Client: What chemical problem does this site on antibiotic biosynthesis monooxygenase, from Pseudomonadota, pose for a nanobody?

Consultant: It is a largely polar patch of loops, helices and strands, with a proline and some leucines among charged and amide side chains. A binder must cover it while replacing the hydrogen bonds those polar groups make with water. All structures and outcomes here are computed, and none has been tested by experiment.

Client: The target sequence is: MAIKFIVAVITAESGHADVVQKTLEAAVPVVRQEPGCLQYELHHDQSKPGRFVMVEQWQDAEALKLHSEAPAFRQLSGVLNGRASLDILDLAKIV

The starting nanobody is: QVQLVESGGGLVQAGGSLRLSCAASGYISSISTMGWYRQAPGKERELVAGIGGSGSSTYYADSVKGRFTISRDNAKNTVYLQMNSLKPEDTAVYYCAAKDYSSSRYTYWGQGTQVTVSS

The two are predicted to dock like this:
Amino acid sequence: MAIKFIVAVITAESGHADVVQKTLEAAVPVVRQEPGCLQYELHHDQSKPGRFVMVEQWQDAEALKLHSEAPAFRQLSGVLNGRASLDILDLAKIV
Amino acid sequence: QVQLVESGGGLVQAGGSLRLSCAASGYISSISTMGWYRQAPGKERELVAGIGGSGSSTYYADSVKGRFTISRDNAKNTVYLQMNSLKPEDTAVYYCAAKDYSSSRYTYWGQGTQVTVSS
């Protein structure tokens, strides 16, 4: 099955950047241990305070589905709700 | 340094079963998630099954769901792959793999064990 390449852009609302960043940081080691996770790396946008980017690779669509159902993702989603916007890029590798 | 050693491979007729074992030794506190990859001749290595450190989180490739079961015994630092209803298409070298605690990538690898399923 084809590897899933994901970029998630997380933009914290005013006043929430610190809690959003800490929540994302706490999720990283847990998500990395999901058996189908192949990459999970958190970045901040140096030109836009409070904007974060998660660069992700997943074994296949099943691995990504299992991630969306996992406790770590549910906890992360709960904290981000009302504190950040999320824009998911589901990518096909060209080169 | 972590060492992974597979055992349990062999020749089996289609419809048969095998149980693979992977014993981990060395600095095993540096690993958590483990899995089984396989590589058939002329194909890329693929993740067949994976299991989280506690044993409660699992992943299976579609081609093996319902036939293969991954489990672990943390007291023995050993991961198992029970392979039932084997098909000739399951013929491959099976590799035990483990993730470093801080990494999403499978970075530790065993030497592999051959599984051959005859029709």

Numbering runs sequentially along each chain, without an antibody scheme. Each trial mutates the baseline, meaning the best binder up to that point. What about S103→I in CDR3, where the serine's backbone hydrogen-bonds to target Q33?

Consultant: It ranks far worse, and the model cannot place the binder reliably. Isoleucine has the same backbone groups, so its branched bulk may crowd the site or distort the loop.

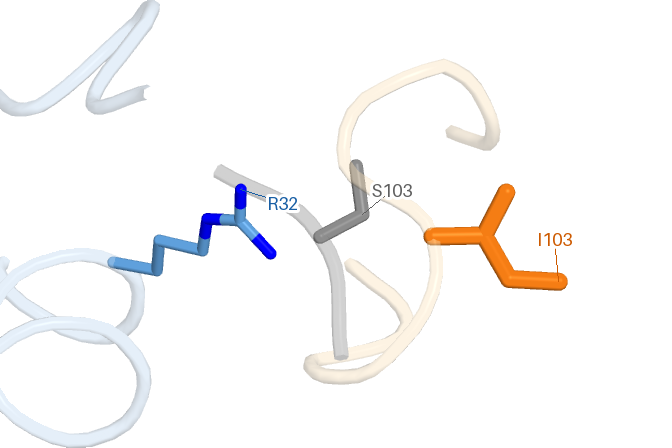
S103→I is overlaid on the baseline pose near target R32, with the old side chain gray, the new one orange and target residues blue. Throughout, dashed lines are the polar contacts of just the one model drawn; the text counts only contacts that most of the models share.

Client: And I51→H in CDR2? The isoleucine only grazes target P35.

Consultant: That is predicted to be helpful, and it joins the baseline. Histidine also just grazes P35, but contacts shift around target Q33: binder S32 now rests against it and S54 hydrogen-bonds to it, while binder D100 loses its bond and T33 loses some of its own. Any benefit is probably indirect, through the positioning of the loops.

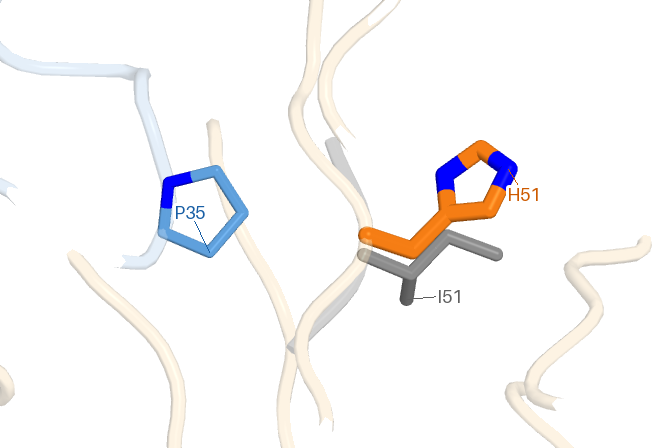
I51→H is shown with target P35.

Client: What happens with G50→R + G53→R? These CDR2 glycines lightly contact target P35 and Q33, respectively.

Consultant: The pair is far less likely to bind, by the model, and yields no dependable complex. Long, charged side chains may not fit where there were none, though either mutation could be responsible.

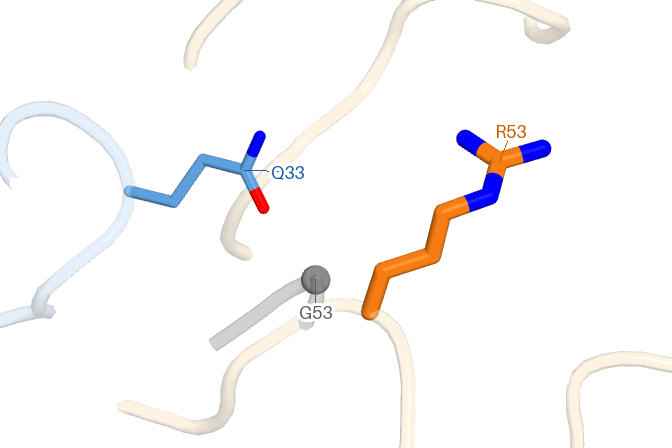
G53→R is overlaid on the baseline pose beside target Q33.

Client: In CDR3, S102 hydrogen-bonds through its backbone to target R32. How does S102→D fare?

Consultant: It scores about level with the baseline and is not kept. Aspartate makes only marginal contact with R32 and the backbone bond is gone. An acid near an arginine might promise a salt bridge, but none appears.

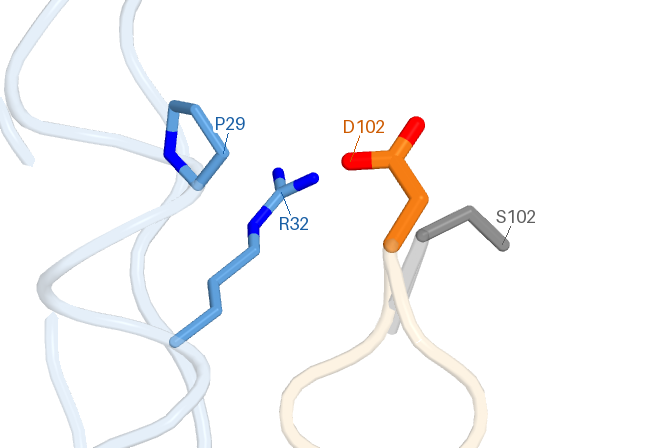
S102→D is shown with target P29 and R32.

Client: What about G53→R + S56→H in CDR2? The glycine brushes target Q33, and the serine has no consistent partner.

Consultant: This is inferior by the score. Neither new side chain gains a contact, binder S54 loses its hydrogen bonds to Q33, and binder Y59 leaves target L66. The mutations may unsettle CDR2 while giving nothing back.

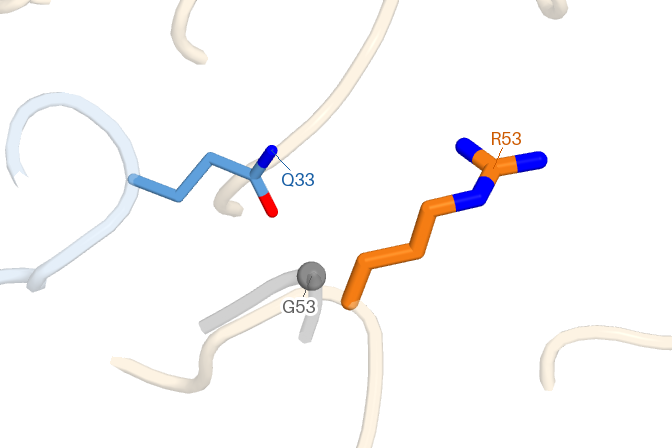
G53→R is shown beside target Q33.

Client: Take K99→L + S104→W in CDR3. The lysine hydrogen-bonds to the backbone of target R32, E34 and C37. The serine lies against target R32, C37, L38 and Q39, bonding to the backbone of the last two.

Consultant: It scores far below the baseline, with no trustworthy placement. Leucine cannot donate hydrogen bonds to carbonyls as lysine's ammonium group does, and tryptophan may be too large for the serine's niche. The trial cannot separate these effects.

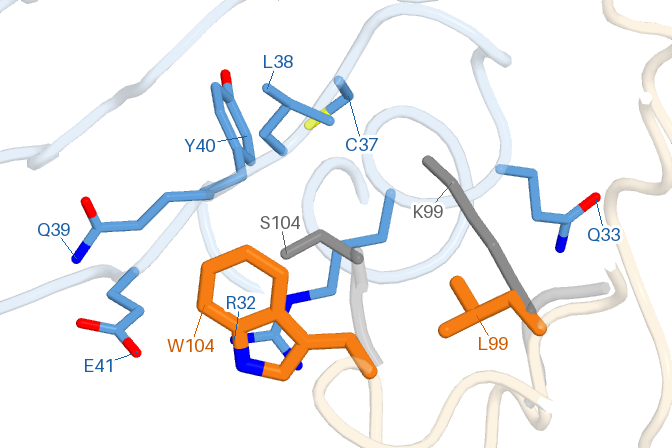
K99→L + S104→W is overlaid on the baseline pose with target R32, Q33 and C37 through E41.

Client: And Y101→F + R105→L, also in CDR3? The tyrosine skims target Q33, and the arginine skims target L38.

Consultant: Together they are predicted to be harmless but no improvement, so the baseline stands. Both contacts stay marginal, while binder S54 loses a bond to Q33 and S104 loses its close fit against target Q39. Neither the hydroxyl nor the positive charge seems essential here.

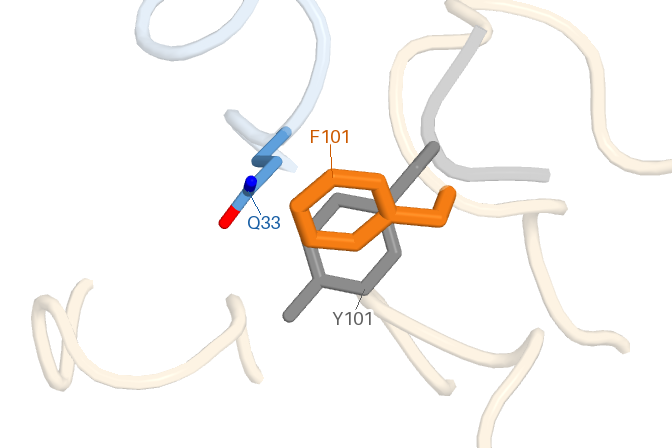
Y101→F is shown beside target Q33.

Client: How about G50→K + S104→Q? The glycine is just within reach of target P35, and the serine nestles against target R32 and C37 through Q39.

Consultant: This ranks far worse, and the binder's position becomes uncertain. Glutamine can still form hydrogen bonds, but both replacements are much longer, so crowding at either position is plausible.

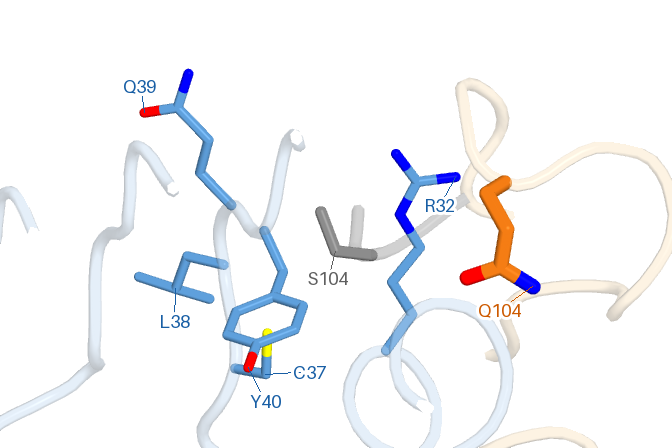
S104→Q is overlaid on the baseline pose with target R32 and C37 through Y40.

Client: What does G50→L do alone, at that same light contact with target P35?

Consultant: It is predicted to be very harmful, with no convincing docked arrangement. An uncharged side chain is enough to cause this, which suggests that position 50 lacks room and may also account for the arginine and lysine results.

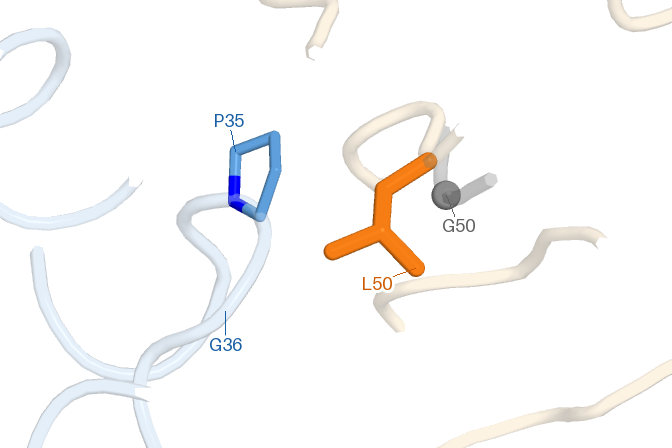
G50→L is shown with target P35 and G36.

Client: Consider T33→L + G50→A. Binder T33, in CDR1, bonds to the backbone of target Q33 and rests on target P35, which G50 grazes.

Consultant: The design is far inferior by the score and finds no reliable binding mode. Leucine removes the threonine's hydroxyl and adds bulk. Even alanine's methyl may be too much at 50, but this pair cannot establish that.

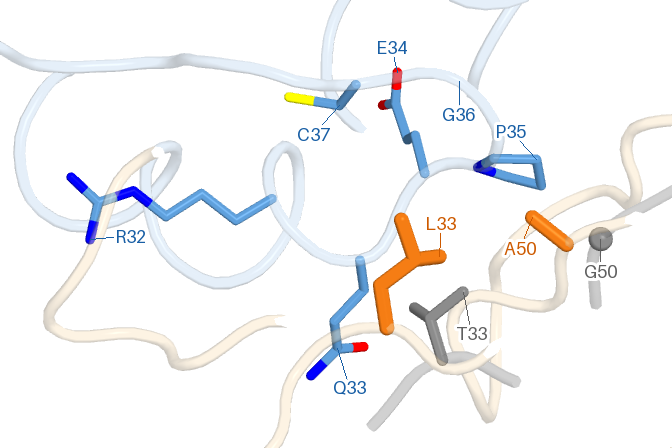
T33→L + G50→A is shown with target R32 through C37.

Client: And S57→I + S104→L? Binder S57, in CDR2, brushes target E34 and P35, while S104 has its bonds to the backbone of target L38 and Q39.

Consultant: It scores far below the baseline. Isoleucine contacts target E34, P35, L66 and A70. Leucine meets target R32, Q39 and Y40, but gives up C37, L38 and the hydrogen bonds. Binder L47 also leaves target Q59, and binder S54 loses a bond to target Q33. The larger side chains may be pushing the binder out of its seat.

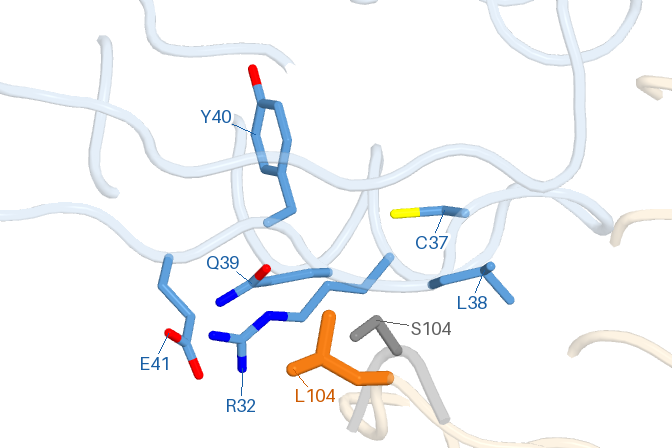
S104→L is shown with target R32 and C37 through E41.

Client: What about G52→N + S104→A? The CDR2 glycine lightly contacts target Q33 and P35, and the serine has the same niche and bonds as before.

Consultant: This ranks better, and both mutations enter the baseline. Asparagine settles against Q33. Alanine keeps contact with target R32, C37, L38 and Q39 without the hydrogen bonds. Binder S54 loses its bonds to Q33, and binder Y59 parts from target L66. Small size seems to matter more than a hydroxyl at 104, although neither mutation can be credited alone.

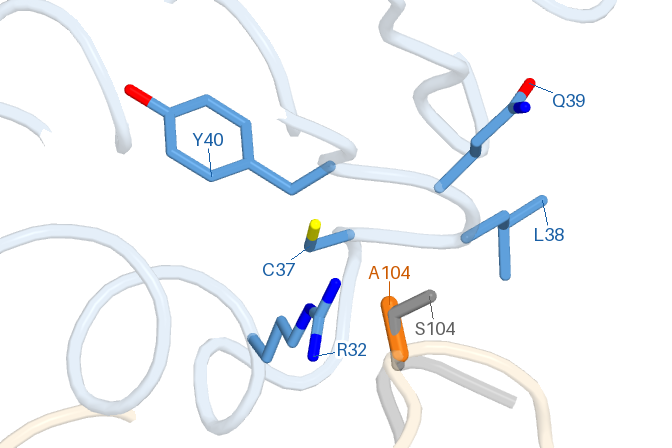
S104→A is shown with target R32 and C37 through Y40.

Client: How does Y59→V + Y101→W do? Binder Y59, in CDR2, lies across target P35, D60 and A63 and hydrogen-bonds to D60. Y101 now leans on target Q33.

Consultant: It is much less likely to bind, by the model. Valine retains only P35. Tryptophan still meets Q33, though binder S32 no longer does. Losing the reach and hydroxyl of Y59 is the likelier cause, but tryptophan may contribute.

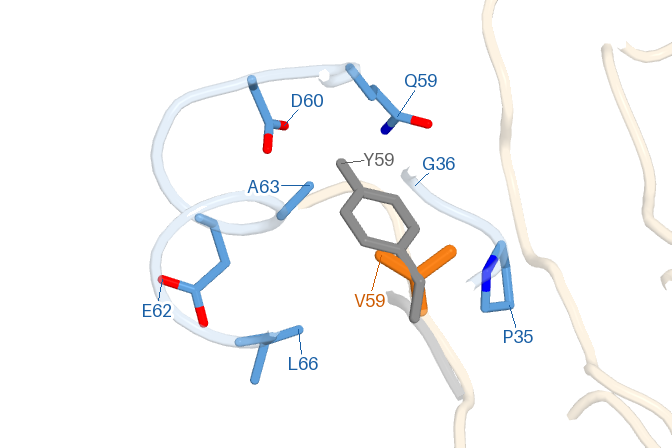
Y59→V is shown with target P35, G36, Q59, D60, E62, A63 and L66.

Client: And A104→L + Y106→F in CDR3? The alanine sits against target R32 and C37 through Q39. The tyrosine bonds to the backbone of target P35 and contacts target L38.

Consultant: The pair ranks far worse, leaving no credible complex. Leucine probably overfills the niche, and phenylalanine lacks the hydroxyl for that bond.

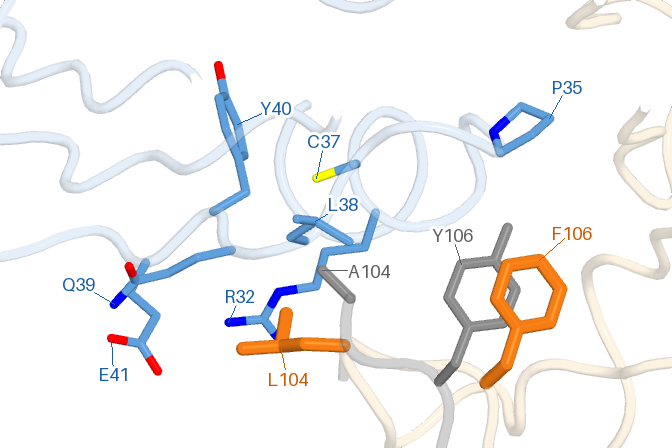
A104→L + Y106→F is shown with target R32, P35 and C37 through E41.

Client: What about S57→N alone, where the serine brushes target E34 and P35?

Consultant: It is predicted to be very harmful. Asparagine lies against P35 and no longer touches E34. These contacts do not explain so large a drop.

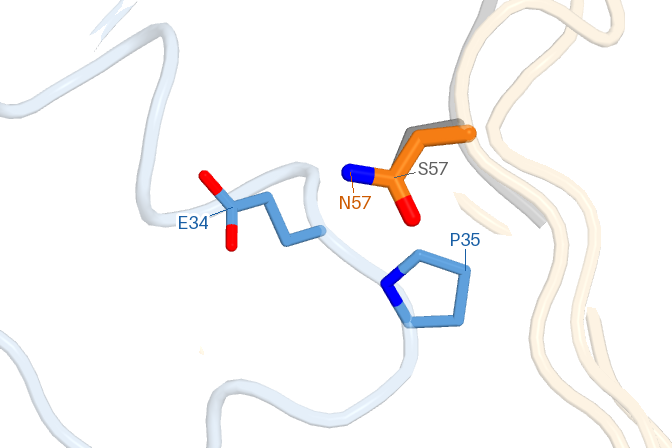
S57→N is shown with target E34 and P35.

Client: And S57→T + Y106→F? The serine skims target E34 and P35, and the tyrosine has its bond to P35 and contact with target L38.

Consultant: This scores below the baseline. Threonine fits more closely against E34 and P35, while phenylalanine loses the bond and L38 and merely grazes P35. Binder R105 picks up L38 and a hydrogen bond to target Q57, apparently without compensating. Either the missing hydroxyl or the growth at binder position 57 could be the cost.

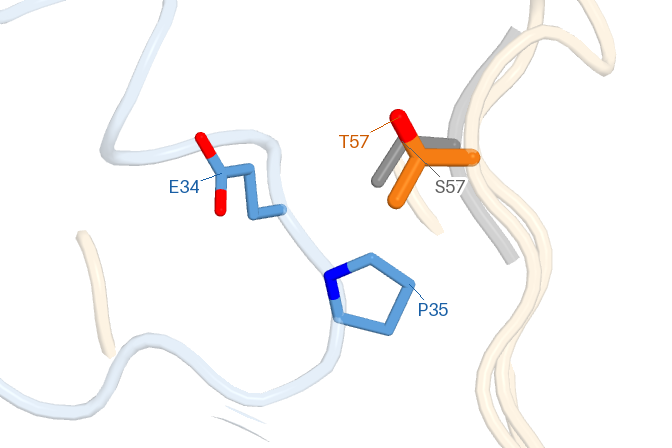
S57→T is shown with target E34 and P35.

Client: How about S102→A + A104→F? The serine's backbone bonds to target R32, and the alanine is tucked against target R32 and C37 through Q39.

Consultant: It is far inferior by the score, and the model settles on no clear pose. Position 102 tolerates aspartate, so suspicion falls on the phenyl ring at 104, though it is not tested alone.

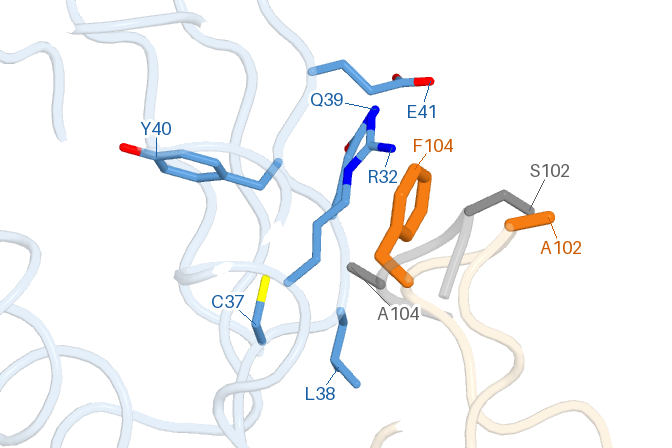
S102→A + A104→F is overlaid on the baseline pose with target R32 and C37 through E41.

Client: And S32→G + Y101→L? Binder S32, in CDR1, and Y101 both rest against target Q33.

Consultant: The pair is superior by the score and is carried forward. Glycine only grazes Q33, while leucine's backbone hydrogen-bonds to it. Binder T33 regains its lost bonds to Q33, binder N52 loses its contact there, and framework K65 fits closer to target E62. Smaller side chains may let the loops close around Q33, though their separate contributions are unknown.

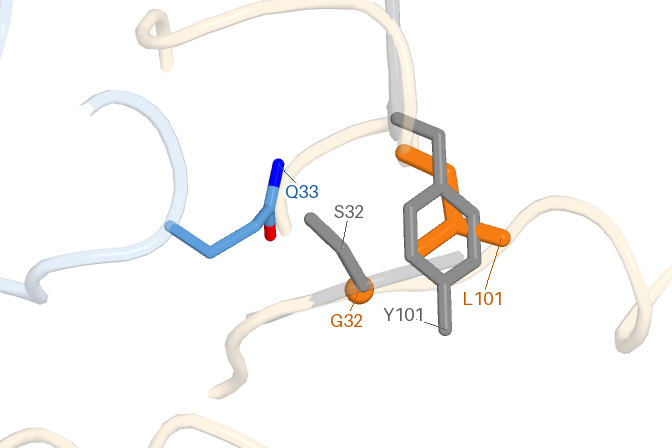
S32→G + Y101→L is shown with target Q33.

Client: Which design comes out best overall?

Consultant: The one carrying S32→G + I51→H + G52→N + Y101→L + S104→A. It ranks far better than the start, with a confidently predicted interface.

Its sequence is: QVQLVESGGGLVQAGGSLRLSCAASGYISSIGTMGWYRQAPGKERELVAGHNGSGSSTYYADSVKGRFTISRDNAKNTVYLQMNSLKPEDTAVYYCAAKDLSSARYTYWGQGTQVTVSS

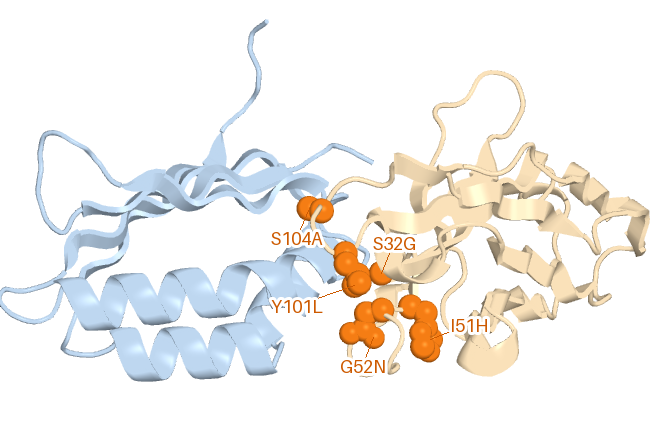
The whole final complex shows the target in pale blue, the binder in pale orange and side chains that differ from the start as orange spheres.

Client: So what does this target want from a binder?

Consultant: The predictions favor hydrogen bonds and a close fit around target R32 through Q39. Binder T33 and the backbone of binder residues 100, 101 and 103 hold target Q33, while the S102 backbone engages target R32. Binder K99 and Y106 supply an ammonium group and a hydroxyl to the target's loop backbone. Alongside, binder Y59 reaches target D60, framework L47 rests on target Q59, and framework K65 forms a salt bridge with target E62.

In the binder, the predictions also favor histidine at 51, glycine at 50, serine at 57 and 103, and alanine or serine at 104, with more freedom at 101, 102 and 105. They argue against bulk at 50, 57, 103 and 104 and, from paired mutations only, against removing the polar groups at 33, 59, 99 and 106.